Redesigning a nanobody against a DUF1801 domain-containing protein

The target was a DUF1801 domain-containing protein from Chloroflexota.

Target sequence: MGTPFDYAVARLINACAYVKTAHDLATKWRLDLTGGFTLDLYFNETLGKYSYTLIQGSERVMGWDNAAHHPGLANFPHHAHRPDGRIVPSRLGGDPKVDLDQVRQEIETFLSARKLPAE

Starting nanobody, numbered sequentially rather than by an antibody scheme: QLQLVESGGGLVQAGGSLRLSCTASGSTIGMGWFRQGPGKEREFVAYILTNSPFSYYADSVKGRFTISRDNAKNTLYLQMNSLKSEDTAVYYCAAKRSNSAGYRVWGKGTRVTVSS

All structures and outcomes here were computed predictions, and no affinity was measured.

K96V+A101F+Y103K left the starting design, the first incumbent, as the better predicted binder. The binder's K96 had lain against target I13 and V19 and hydrogen-bonded to the backbone of C16 and V19, while its Y103 rested on target A17. Valine's side chain cannot form such bonds, which may have mattered, but the variant could not be placed reliably on the target.

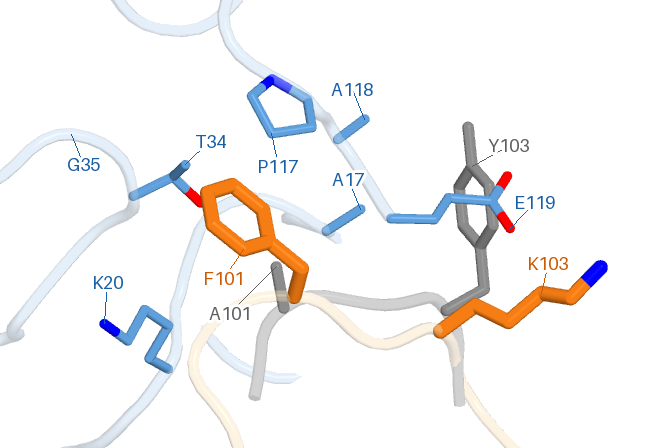
A101F+Y103K laid onto the earlier design's pose near target A17, T34 and E119, with old side chains gray, new ones orange and target residues blue. The close-ups each come from a single predicted structure, whose polar contacts are dashed; some don't hold up in repeat predictions, and the text doesn't count them.

In variant R97A+S100V+A101P, predicted binding was diminished. The replaced residues had only grazed the target, around K20, and no dependable pose emerged. Proline restricts the backbone, so it may have disturbed the binder's CDR3, the loop carrying these swaps.

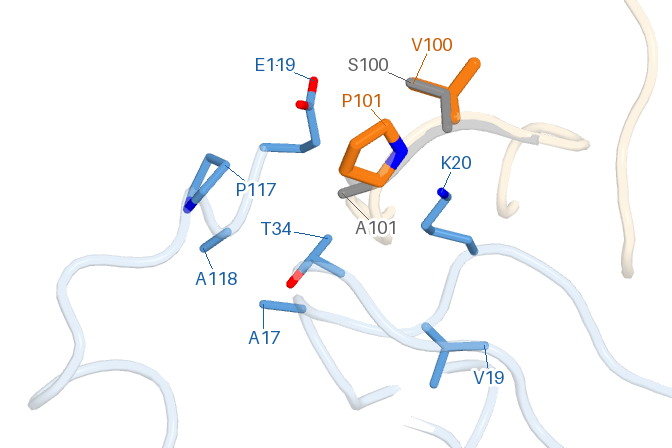
A101P+S100V near target A17, V19 and K20.

With S55P+K96R+Y103R introduced, binding was expected to weaken. Arginine kept the charge at binder position 96, but its broad, flat tip may fit the target backbone at C16 and V19 less well than lysine's compact amine. The new contacts were too uncertain to check this.

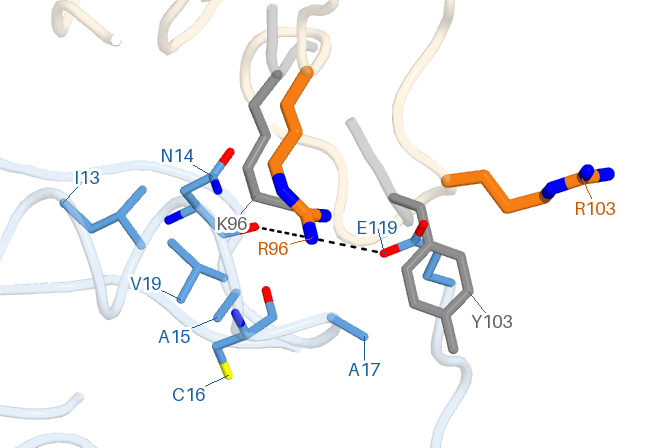
K96R+Y103R near target I13, C16, A17 and V19.

Y47W+S55E+G102A weakened predicted binding and left the pose unresolved. Binder Y47 had leaned on A10 and N14 in the target helix, and binder G102 had made backbone hydrogen bonds with target A17 and A118. Glycine allows conformations that even alanine disfavors, a possible cost in this loop.

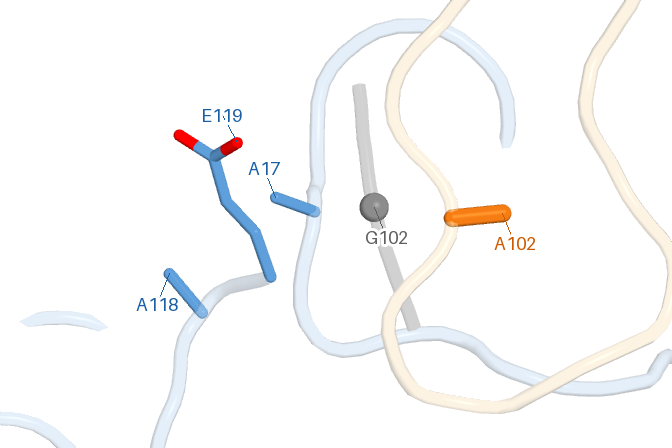
G102A laid onto the earlier design's pose, with target A17, A118 and E119.

For I29L+P53R+Y56T, the computed binding outlook was negative. Binder I29 had touched target I13, and binder Y56 had covered target D6, Y7 and A10. Threonine offers a helix much less surface than an aromatic ring does, although no trustworthy model showed what was lost.

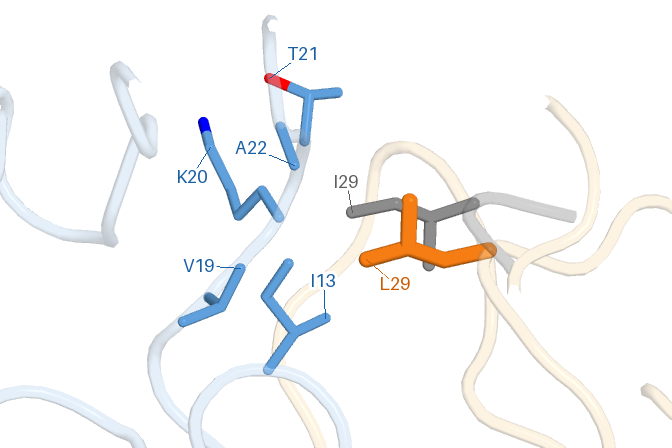
I29L near target I13, V19 and K20.

The binder was next changed by I29L+S55T+N99T, and predicted binding was impaired. Its N99 had paired backbone to backbone with K20 in a target strand. Altered side-chain branching at binder positions 29 and 99 might have upset the fit there, but the variant's placement was uncertain.

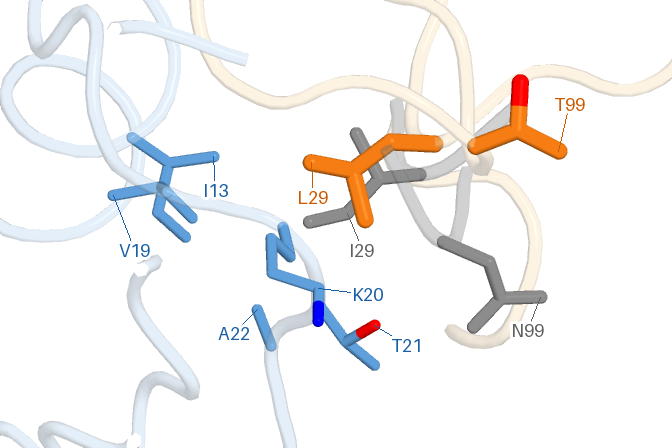
I29L+N99T near target I13, K20 and T21.

Against S52A+F54M+S98D, the incumbent remained the better predicted binder. The ring of binder F54 had sat against target G2 and D6, whereas both serines made only glancing contact. Flexible methionine may have replaced the ring poorly, though there was no reliable pose to inspect.

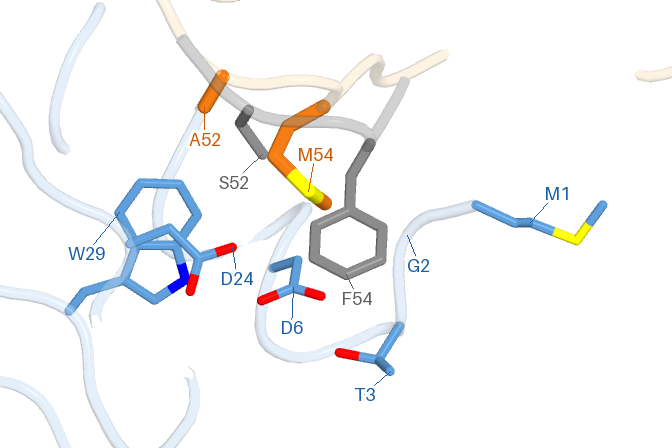
F54M+S52A near target G2, D6, D24 and W29.

Variant P53K+S55I+R104Y showed diminished binding in the prediction. Of the replaced binder residues, only R104 had made steady contact, with target N14. The new arrangement was unresolved, and the contacts did not explain the decline.

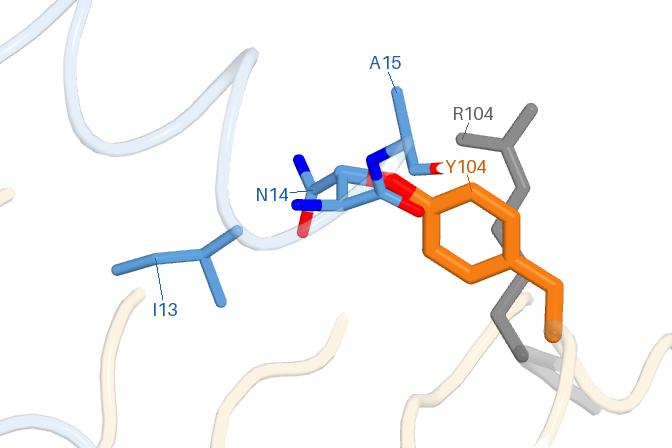
R104Y near target I13, N14 and A15.

Introducing Y47F+K96F+S98Y was predicted to weaken binding, and it yielded no convincing complex. Phenylalanine at binder position 96 could offer nonpolar surface to target I13, but no side-chain hydrogen bonds to C16 or V19. This again suggested a need for lysine, without isolating it.

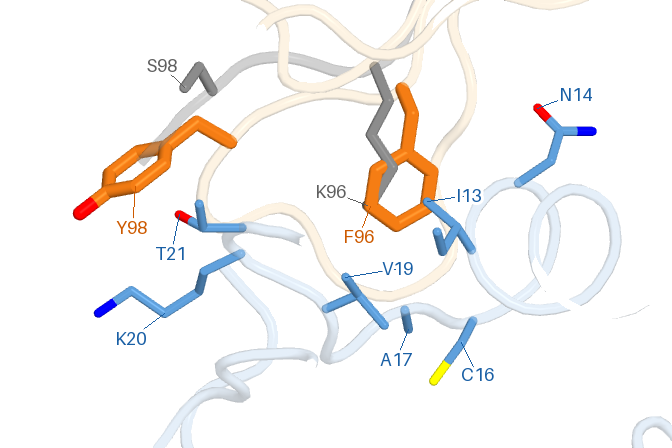
K96F+S98Y near target I13, C16, V19 and K20.

R97P+S100T+A101Y improved predicted binding, and the variant became the incumbent. Where binder A101 had only brushed the surface, Y101 settled against target A17, Y18 and T34, while the binder's P97 and T100 stayed peripheral. Binder I29 also gained contact with target V19 and K20, although the hydrogen bonds from binder K96 to target C16 and from binder G102 to target A118 were lost. The ring plausibly filled an underused patch, and proline may have steadied the loop. The similar A101F had appeared in a losing variant, but there K96 and Y103 had been replaced too.

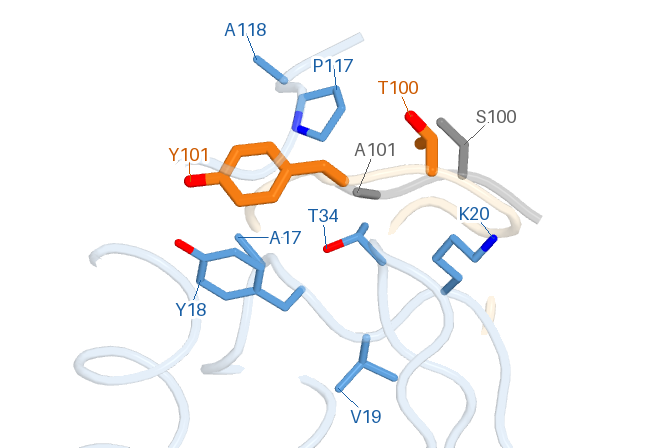
A101Y+S100T near target A17, Y18, K20 and T34.

For S52I+Y101P+Y103K, made on this new incumbent, the computed outlook was strongly negative. The swaps removed the binder's tyrosine rings from target A17, along with the cover over Y18 and T34. With no credible pose, lost packing and a loop distorted by proline both remained possible causes.

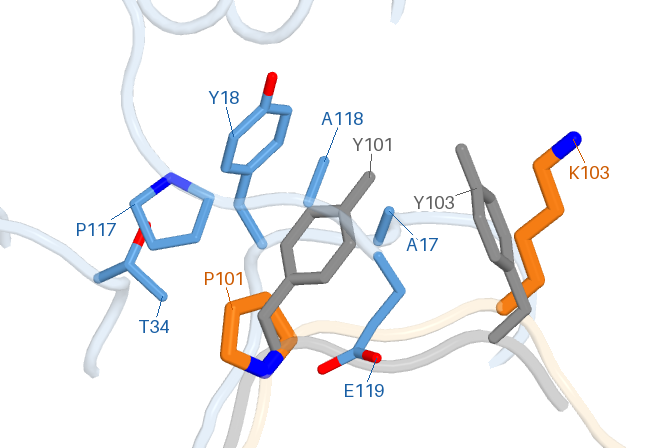
Y101P+Y103K near target A17, Y18 and T34.

The binder was changed by L49D+F54Y+R104I, and a large predicted impairment followed. Its L49 had nestled against target I13 and W29. Burying aspartate on such a nonpolar patch would strip water from a charge with little compensation, making it a likely culprit, although the variant could not be positioned with confidence.

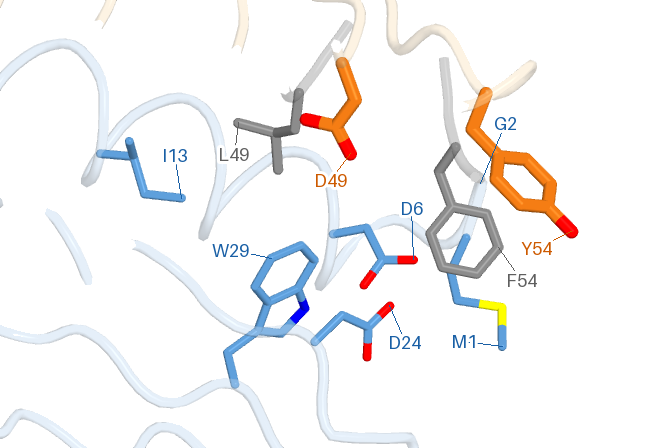
F54Y+L49D near target G2, D6, I13 and W29.

With P53R+S55R+R104L, the incumbent was outperformed in predicted binding, and all three swaps were carried forward. Binder S55 had only skimmed target M1 and G2, whereas R55 formed a backbone-to-backbone hydrogen bond with G2. The binder's L104 kept the contact with target N14, and its R53 found no steady partner. Binder K96 gained packing against target N14 and recovered its bond to C16. Because a backbone bond does not require arginine, the benefit may have come from a small shift in how the binder sat. P53R had also occurred in an earlier losing variant, and no single swap could be credited.

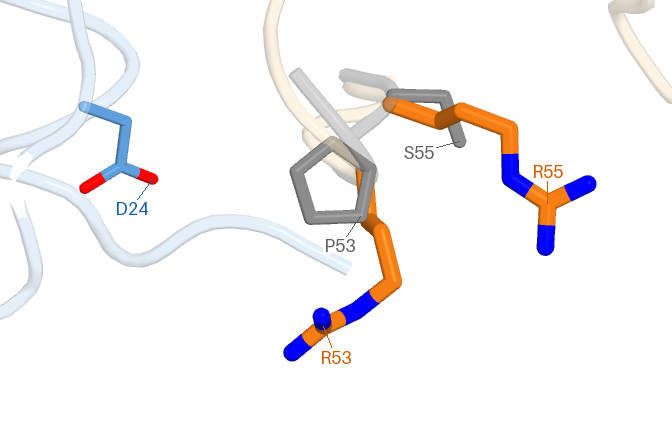
S55R+P53R, shown with target D24.

In variant I29L+R55P+K96R, predicted binding was greatly diminished, and no clear pose remained. In the incumbent, binder I29 spanned target I13, V19, K20 and T21, while binder R55 and K96 were hydrogen-bonded to the target backbone. Each swap thus risked an established contact, and each had already appeared in a losing combination.

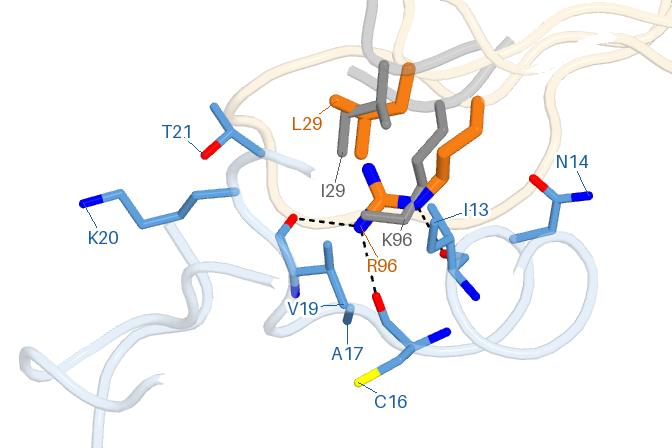
K96R+I29L near target I13, N14, C16 and V19.

Once F54R+T100D+Y101Q was introduced, binding was expected to weaken sharply. Binder F54 had covered target G2, D6, Y7 and A10. R54 instead formed salt bridges with target D6 and D24 and a hydrogen bond to the backbone of A26. Binder D100 gained a backbone bond with target E119, but Q101 gave up the tyrosine's patch and scarcely reached E119. Binder K96 traded its bond to target V19 for one to I13 and left N14, and binder G102 lost its bond to target A17. The new polar contacts, which must compete with water, apparently could not repay the lost aromatic packing and loop bonds.

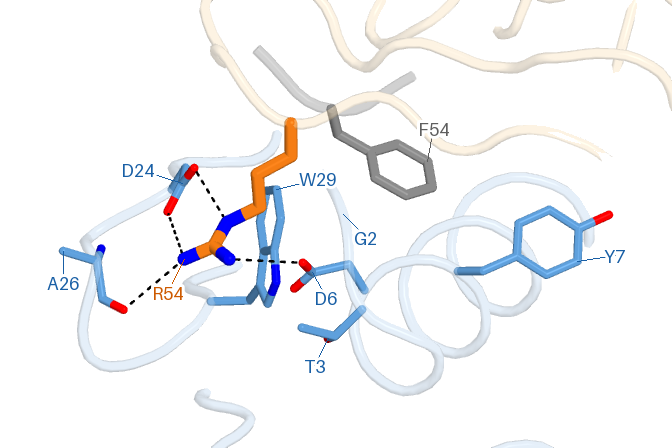
F54R near target D6, Y7, D24 and A26.

Y47W+Y56H+Y101I weakened modelled binding. Binder W47 still met target N14 but lacked the tyrosine's hydrogen bond, and binder H56 stayed against target Y7. The binder's I101 kept target Y18 and T34 and added K20 and the tail from P117 to E119, but lost A17. Binder K96 again shifted its bond from target V19 to I13 and lost contact with N14. Reaching the tail seemed to be worth less than holding N14 and the loop around A17.

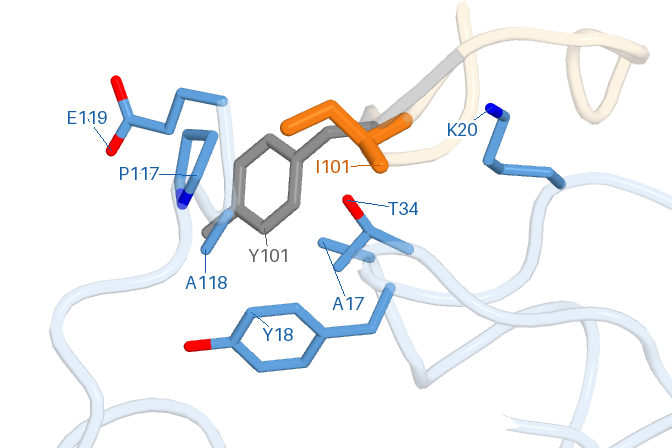
Y101I near target A17, Y18, T34 and P117.

For S52W+N99E+G102N, the predicted outlook was strongly negative. In the incumbent, binder S52 hydrogen-bonded to target D24, and binder N99 and G102 paired with the backbone of target K20 and A17, respectively. Larger side chains may have crowded these close approaches, but the complex was too uncertain to tell.

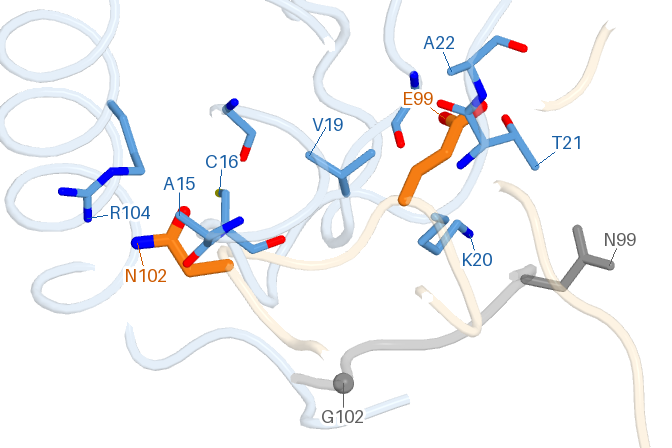
G102N+N99E laid onto the earlier design's pose, with target C16, V19, K20 and T21.

The best design overall therefore carried P53R+S55R+R97P+S100T+A101Y+R104L. It was predicted to bind far better than the starting nanobody, with moderate confidence in the modelled interface.

Final sequence: QLQLVESGGGLVQAGGSLRLSCTASGSTIGMGWFRQGPGKEREFVAYILTNSRFRYYADSVKGRFTISRDNAKNTLYLQMNSLKSEDTAVYYCAAKPSNTYGYLVWGKGTRVTVSS

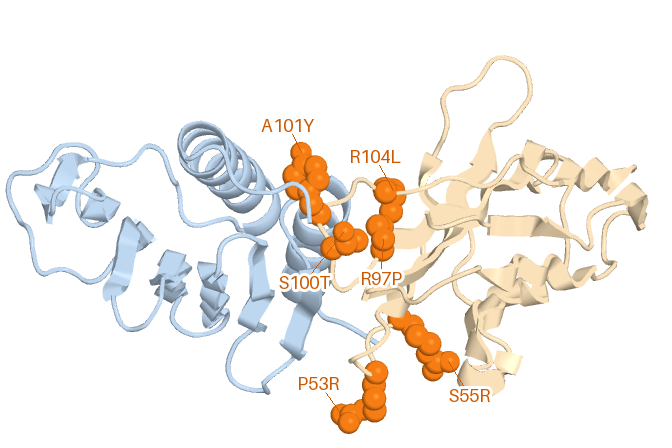
The whole final complex, with the target pale blue, the binder pale orange and the side chains that differ from the start as orange spheres.

The predictions favored a binder that held both the target helix from D6 to N14 and the loop and strand following it. Along that loop and strand, they favored lysine at binder position 96 to bond with the backbone of target C16 and V19, and tyrosines at binder positions 101 and 103 to cover target A17, with the former extending to Y18 and T34. Binder N99 and G102 supplied backbone pairing, and binder I29 bridged from the helix to the strand.

Around the helix, the favored binder had aromatic residues at 44, 47, 54 and 56, with Y47 hydrogen-bonding to target N14. It placed nonpolar L49 against target I13 and W29, and L104 against target N14. At the edge, the binder's small polar N51 and S52 bonded to target A22 and D24, respectively, and the backbone of its R55 met target G2.

The predictions disfavored combinations that replaced binder K96, I29 or G102, put a charge at 49 or proline at 55 or 101, or traded the rings at 54 and 101 for polar contacts. Since every swap was tried alongside others, these preferences were inferred from combinations and were not established for any single residue.